Mutating a nanobody against a LysR-type helix-turn-helix domain

The starting design is a nanobody of 116 residues that the predictions cannot place on its target with any confidence. That target is an HTH LysR-type domain-containing protein from Chloroflexota, possibly just one domain of it. All structures and effects described here are computed, with each design judged at its predicted interface, and none is measured.

Target sequence: MELRQLISFYHVARLRSVSKAARTLELGQPTVTTHLRKLEDEFDIVLFDRIKRPIQLTSEGSTLLELVTPVIQAVDTLKNPKRTTASAEDHS

Starting nanobody: EVQLVESGGGLVQAGGSLRLFCAASGFTLRHLGMAWLRQAPGKRREWVALIKFNGSTYYADSVKDRFTISRDNAKNTVSLQMNSLKPEDTAIYFCARRFLHRLDLWGQGTQVTVSS

In silico complex, binder last:
Amino acid sequence: MELRQLISFYHVARLRSVSKAARTLELGQPTVTTHLRKLEDEFDIVLFDRIKRPIQLTSEGSTLLELVTPVIQAVDTLKNPKRTTASAEDHS
Amino acid sequence: EVQLVESGGGLVQAGGSLRLFCAASGFTLRHLGMAWLRQAPGKRREWVALIKFNGSTYYADSVKDRFTISRDNAKNTVSLQMNSLKPEDTAIYFCARRFLHRLDLWGQGTQVTVSS
């Protein structure tokens, strides 16, 4: 498991689109797809239904998203400590 | 409401065969990995077989080539075919659900006894 894989998963889940996530992250779509596949292999779960657009989280994917969200927010806080100070309500 | 129920255990002669079943209710097996474990009297619980979400299978060395794990997504069940049984296979066998590197749901277990 690598942080980039979690970031890719987070953005695909939020944007409901591999292509939009890839553009946001400045990555190729194959790279984002590989990140999702590696997470699925690591956690032994299916993250998204393969059904029609927009893509949809499985219940297991939704549970992982709940766990991943605070990790992504903590990393963002580390990279941008001044923003954390400006957003005091987020600290409680 | 979420549960696993094992069945198919019993008494069998050495060299014989037995098939265990694990029925899941309240969730769908096809999105995650499932495992069989066993616990002999006085011993720690040990893993026996794993079927991953993608259908890949893995076995403990002690049961390799004798046991086969399989999944029936339509019936929402996992099974364990046990062939060439030995007295050392005597144990309570448990079905378990894997989630995020953990076994987070267990069945009650089914007794398998192999006599010589």
């Amino acid at each position: 498991m690598e942080l980039r894989q979690l970031i890719s998963f987070y953005h695909v889940a939020r944007l409901r689109s591999v292509s939009k996530a890839a553009r946001t992250l400045e990555l190729g779509q194959p790279t984002v797809t590989t990140h999702l596949r590696k997470l699925e292999d690591e956690f032994d779960i299916v993250l998204f239904d393969r059904i029609k657009r927009p893509i949809q989280l499985t219940s297991e994917g939704s549970t992982l998203l709940e766990l991943v969200t605070p990790v992504i927010q903590a990393v963002d806080t580390l990279k941008n400590p001044k923003r954390t100070t400006a957003s005091a309500e987020d600290h409680s | 409401e979420v549960q696993l129920v094992e069945s198919g255990g019993g008494l069998v002669q050495a060299g014989g065969s037995l098939r265990l079943f694990c029925a899941a209710s309240g969730f769908t097996l096809r999105h995650l990995g499932m495992a069989w474990l066993r616990q002999a009297p006085g011993k720690r619980r040990e893993w026996v077989a794993l079927i991953k979400f993608n259908g890949s299978t893995y076995y403990a060395d002690s049961v390799k080539d004798r046991f086969t794990i399989s999944r029936d997504n339509a019936k929402n069940t996992v099974s364990l075919q046990m062939n060439s049984l030995k007295p050392e296979d005597t144990a309570i066998y448990f079905c378990a659900r894997r989630f995020l590197h953990r076994l987070d749901l267990w069945g009650q277990g089914t007794q398998v006894t192999v006599s010589s």

Residues are numbered sequentially along each chain, without an antibody numbering scheme. Every mutation is in the nanobody, whose binding loops are CDR1, CDR2 and CDR3. Each design is made from, and compared with, the best design so far.

1. Q: Would L32→N in CDR1, together with I51→V in CDR2, be a step backward for this binder? A: No, the prediction is more like standing still. One mutation trades a hydrophobic side chain for a polar amide, and the other removes a single carbon. The nanobody has no reliable placement before or after, and neither mutation is kept.

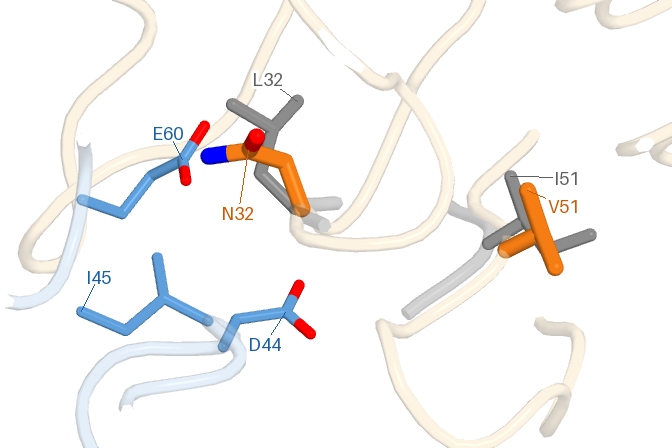
L32→N and I51→V with target D44, I45 and E60, showing old side chains in gray, new ones in orange and target residues in blue. Here and below, any dashes link polar atoms that lie close in one sampled model; the text follows the consensus of the predictions, so the two can differ.

2. Q: Up, down or flat: how do G33→R in CDR1 and F53→S in CDR2 affect predicted binding? A: Down. A long, charged side chain appears where there was none, while an aromatic ring gives way to a small hydroxyl group. With both designs uncertainly placed, no contact explains the decline, and both mutations are dropped.

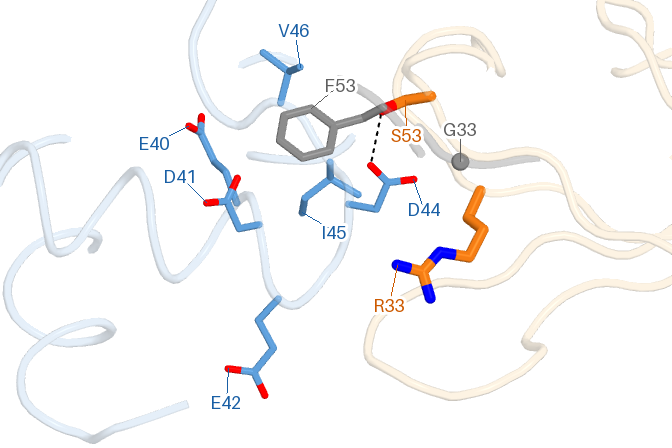
G33→R and F53→S with target E40, D41, E42, D44, I45 and V46.

3. Q: How would binding shift if CDR3 took on R98→K and L100→M? A: It is predicted to weaken. These look like mild swaps, since lysine keeps the positive charge and methionine stays hydrophobic. There is still no dependable interface to inspect, so the cause is open. R98 and L100 stay.

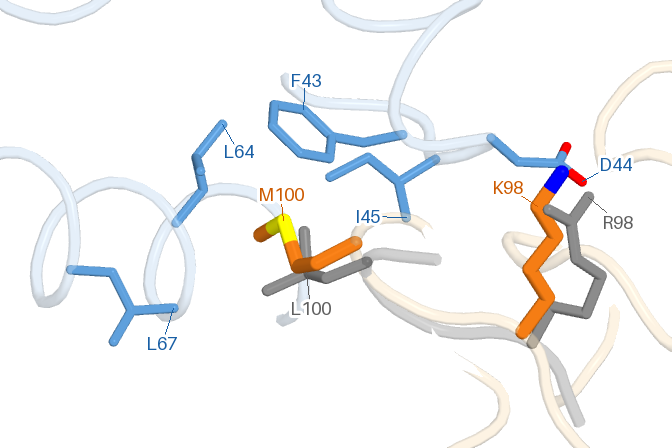
R98→K and L100→M with target F43, D44, I45, L64 and L67.

4. Q: Would H101→R in CDR3 set the binder back? A: No, predicted binding stays about level. Arginine brings more reach and a firm positive charge, but the nanobody still finds no clear seat on the target. The mutation is set aside.

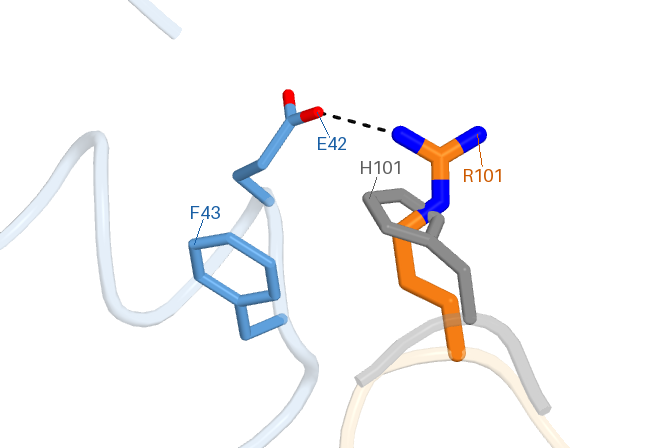
H101→R with target E42 and F43.

5. Q: Does N54→S in CDR2 send predicted binding up, down or nowhere? A: Down. Serine is polar like asparagine, but shorter. Neither version docks convincingly, so the loss cannot be traced to a contact, and N54 remains.

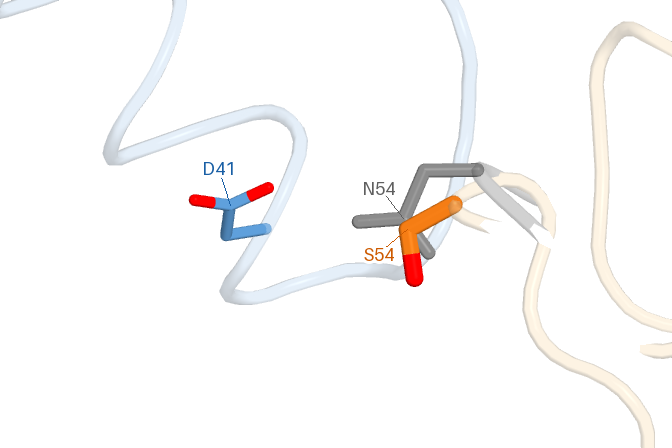
N54→S with target D41.

6. Q: How would binding respond to H101→G in CDR3? A: It is not expected to shift much. Removing this side chain does as little as swapping it for arginine, although a nanobody that remains unplaced says little about what a position could offer. The starting design is still the best design so far.

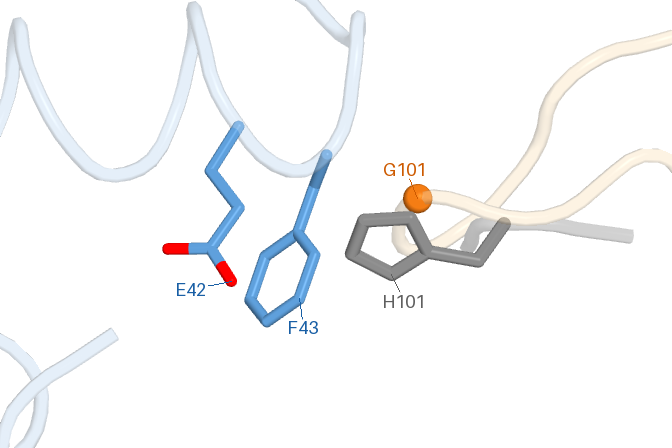
H101→G with target E42 and F43.

7. Q: Would R30→S in CDR1 be a step backward? A: No, it is a large predicted step forward. The nanobody now settles into a credible position, with S30 only grazing target V46. So light a touch hardly explains the gain. More plausibly, the long, charged arginine was getting in the way of this arrangement. This becomes the best design so far.

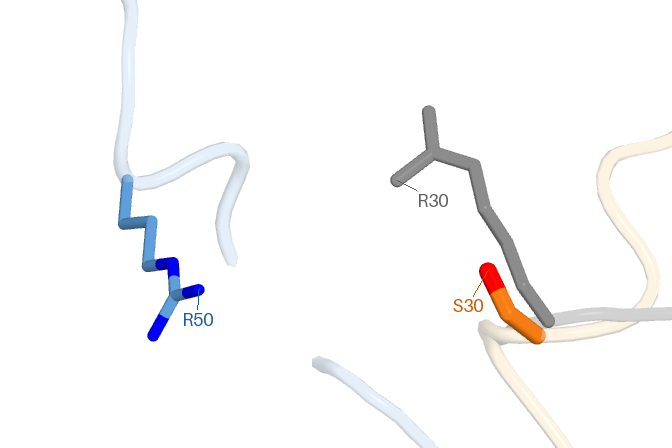
R30→S with target R50.

8. Q: Up, down or flat: what does R98→P in CDR3 do to predicted binding? A: Down, by a long way. In the best design so far, R98 forms a salt bridge, a pairing of opposite charges, with target D44. Proline has no charge and also constrains the backbone, and either could be why the nanobody loses its defined position. R98 is retained.

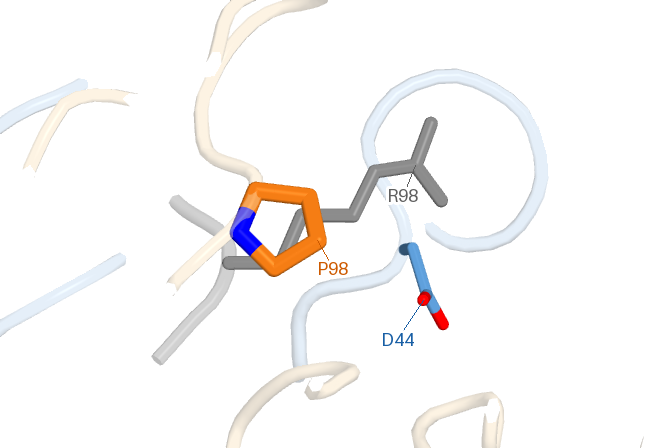
R98→P with target D44.

9. Q: How would binding shift with G33→Y in CDR1 and F53→N in CDR2? A: It is predicted to weaken greatly. Beforehand, the backbone of G33 hydrogen-bonds to the backbone of target D44. F53 lies against target E40, D41, D44, I45 and V46 and makes its own backbone hydrogen bond to D44. Afterward, the placement is unreliable. Tyrosine may crowd a close approach, or asparagine may be a poor substitute for the ring, and this design cannot separate the two. Neither is kept.

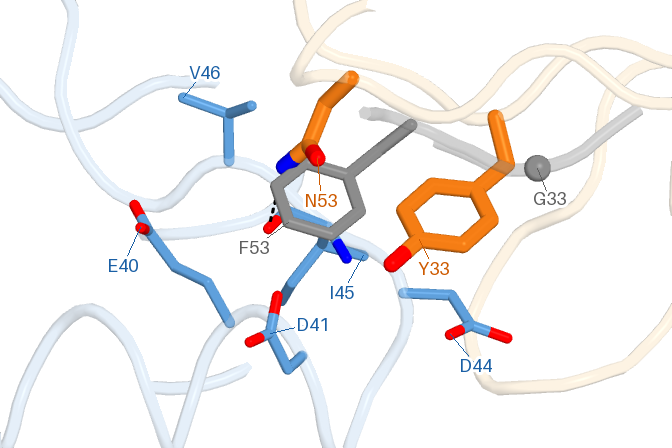
G33→Y and F53→N with target E40, D41, D44, I45 and V46.

10. Q: Would F99→L and H101→L, both in CDR3, cost the binder ground? A: No, the model has it gaining ground. F99 rested against target I45, E60 and T63, whereas L99 keeps only E60. H101 met target E42 and F43, whereas L101 keeps only F43. Meanwhile the nanobody's L100 gains contact with target L64, and G33 loses its backbone hydrogen bond to D44. The leucines may let the loop fit this hydrophobic patch better, though neither can be credited alone. Both go into the new best design so far.

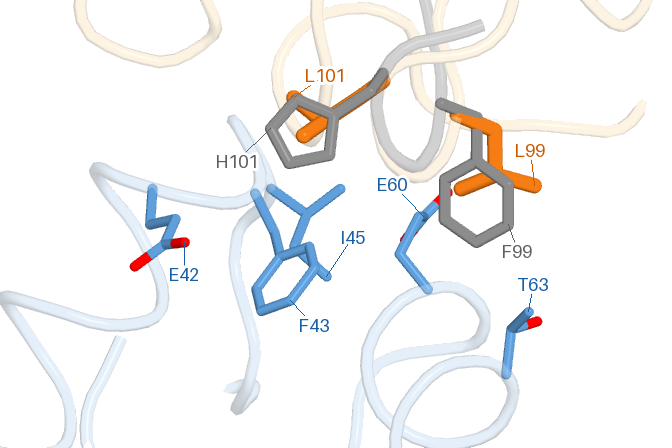
F99→L and H101→L with target E42, F43, I45, E60 and T63.

11. Q: Is predicted binding up, down or flat after L29→V in CDR1? A: Up. Neither leucine nor valine makes lasting contact with the target, so the contacts do not explain the gain. The shorter, branched side chain might act indirectly by adjusting the shape of the loop. V29 is carried forward in the best design so far.

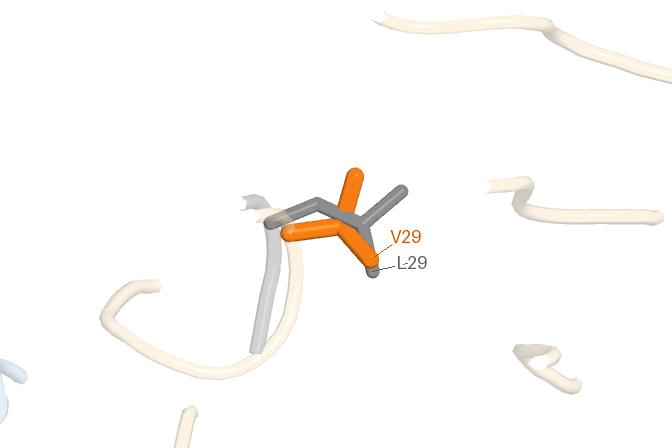
L29→V, with no target residue near enough to draw.

12. Q: What would happen to binding if CDR2 took on S56→K? A: The prediction barely moves. A positive charge might seem useful against a site rich in acidic residues, but neither serine nor lysine engages the target consistently from here. The charge apparently has no partner within easy reach, and S56 stays.

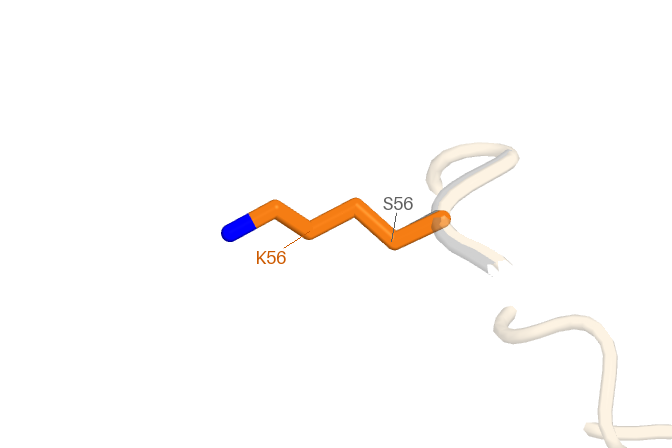
S56→K, with no target residue near enough to draw.

13. Q: Would K52→N in CDR2 be a step backward? A: Yes, predicted binding worsens sharply. Both side chains lie against target D44, so contact alone does not account for the fall. Lysine is longer and positively charged, and it may complement this acidic spot even without a salt bridge. K52 is retained.

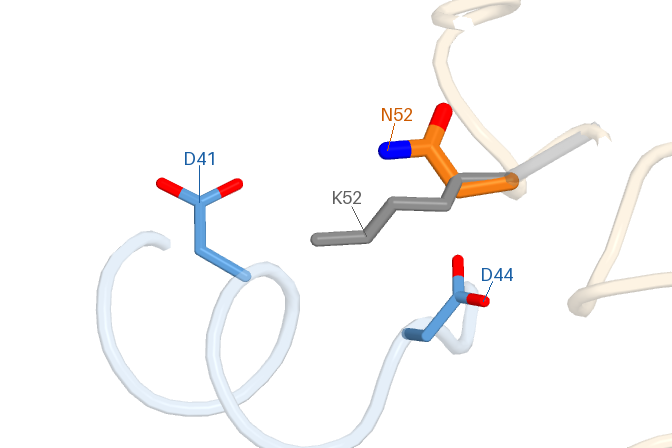
K52→N with target D41 and D44.

14. Q: Up, down or flat: where does L32→R in CDR1 take predicted binding? A: Down. Arginine keeps leucine's contact with target E60 and adds a salt bridge to it, and G33 regains its backbone hydrogen bond to target D44. However, the nanobody's H31 loses both its hydrogen bond and its packing with E60, and L99 loses touch with E60 too. The new salt bridge seems to displace more than it supplies, so L32 stays.

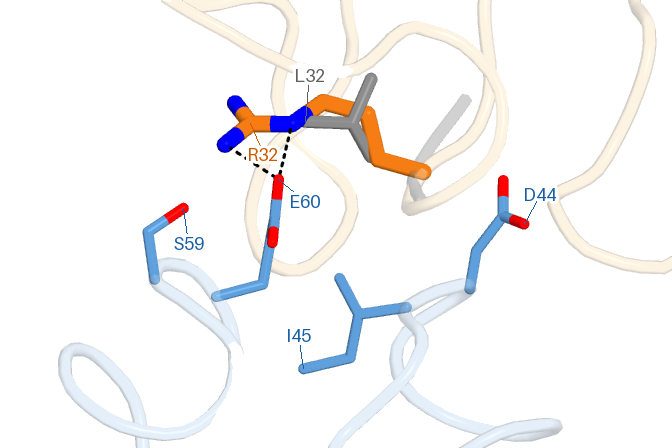
L32→R with target D44, I45, S59 and E60.

15. Q: How would binding shift with L101→I in CDR3? A: It is expected to weaken. Both residues sit against target F43, so the contacts show no obvious cause. Isoleucine has the same atoms as leucine but branches nearer the backbone, which may suit the loop or the target's ring less well. L101 is kept.

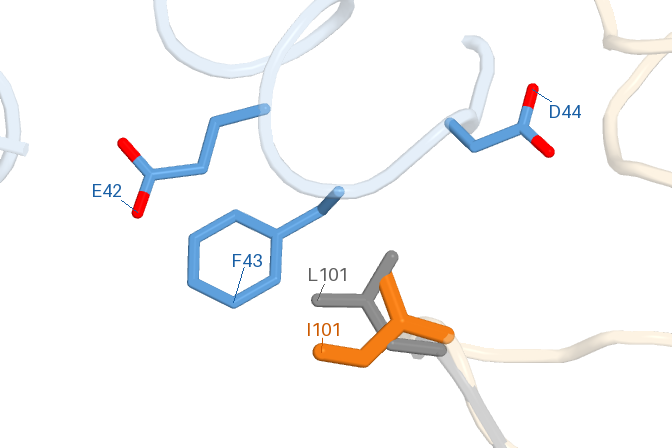
L101→I with target E42, F43 and D44.

16. Q: Would L32→F in CDR1, paired with L100→I in CDR3, set the binder back? A: Yes, and the predicted setback is large. L32 had been touching target E60, and L100 nestling against target F43, T63 and L64. With the mutations, the nanobody no longer has a trustworthy position. Both residues remain hydrophobic, which suggests a problem of size or shape at one site or both. The leucines stay.

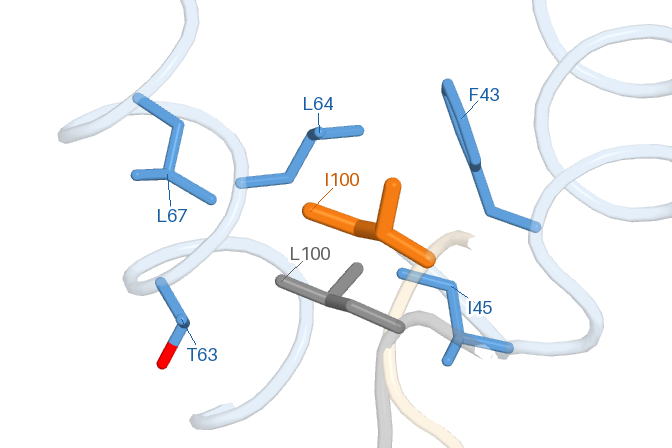
L100→I with target F43, I45, T63, L64 and L67.

17. Q: Does F53→V in CDR2 leave predicted binding up, down or flat? A: Flat. Valine gives up the ring's contacts with target E40, D41 and V46, but still meets D44 and I45 and preserves the backbone hydrogen bond to D44. Those shared contacts may be the ones that matter, with the ring's wider reach adding little. With no clear gain, F53 remains.

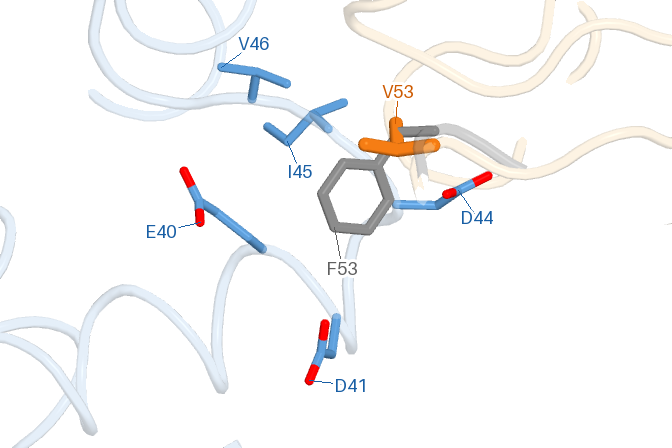
F53→V with target E40, D41, D44, I45 and V46.

18. Q: How would binding change with G33→Y in CDR1 and R98→K in CDR3? A: It is predicted to fall steeply. G33 was just brushing target D44 while R98 formed a salt bridge with it, and the mutant cannot be placed reliably. Tyrosine may be too bulky here, or lysine may fail to reproduce arginine's reach and geometry. Both mutations appeared in earlier losing pairs, but neither has been tested alone. They are discarded.

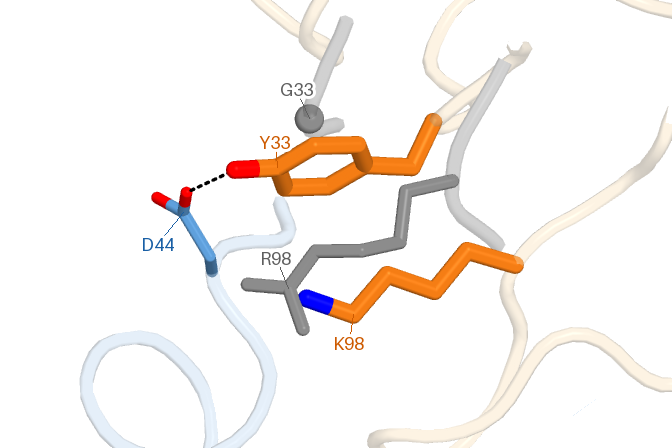
G33→Y and R98→K with target D44.

19. Q: Would R98→S and L101→F, both in CDR3, be a step backward? A: Yes, modelled binding worsens. Serine loses the salt bridge to target D44 and makes no stable contact in its place. F101 reaches target E42 as well as F43, but the nanobody's L100 loses contact with target L64. The missing salt bridge is a plausible cause, though the larger ring may also disturb the loop. Neither mutation is kept.

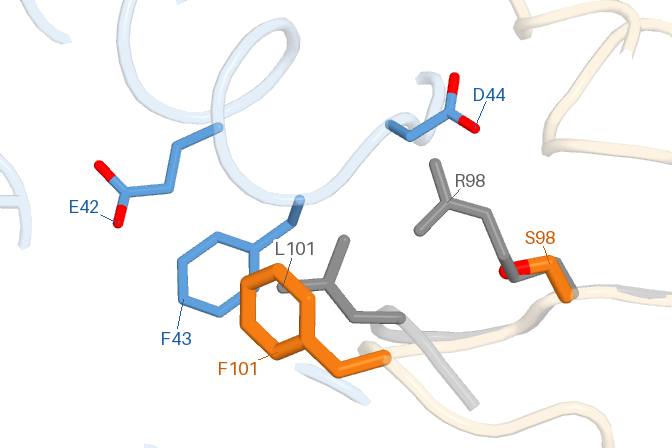
R98→S and L101→F with target E42, F43 and D44.

The best design overall is design 11, which carries L29→V, R30→S, F99→L and H101→L. It is predicted to bind far better than the starting design, with moderate confidence in its interface.

Final nanobody: EVQLVESGGGLVQAGGSLRLFCAASGFTVSHLGMAWLRQAPGKRREWVALIKFNGSTYYADSVKDRFTISRDNAKNTVSLQMNSLKPEDTAIYFCARRLLLRLDLWGQGTQVTVSS

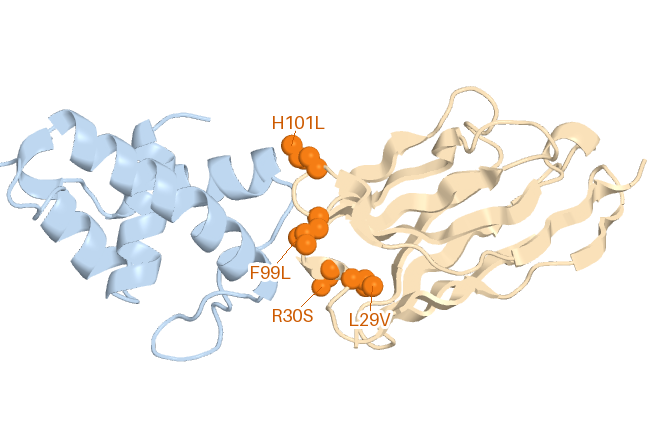
The final complex, with the target in pale blue, the nanobody in pale orange and the side chains that differ from the start as orange spheres.

What does this target want from a binder? The predictions favor gathering side chains around target D44, which lies in a loop: arginine at nanobody position 98 for the salt bridge, lysine at 52, and phenylalanine or valine at 53, with its backbone hydrogen bond. On the neighboring helices, they favor leucine at 100 against target F43, T63 and L64, and leucine at 101 against F43. Target E60 is met by the nanobody's L32, L99 and H31. That histidine, never mutated, hydrogen-bonds to E60, touches target T58 and V46, and pairs its backbone with that of V46. At the edge of the interface, the predictions prefer a small serine at 30 and valine at 29.

They disfavor arginine at 30, asparagine at 52, proline at 98 and isoleucine at 101. Every design that replaces R98 or enlarges G33 fares worse, although all but the proline design carry a second mutation. Positive charge is no general remedy for this acidic site: it does little at 56, and at 32 it wins a salt bridge to E60 while its neighbors lose their hold on that residue.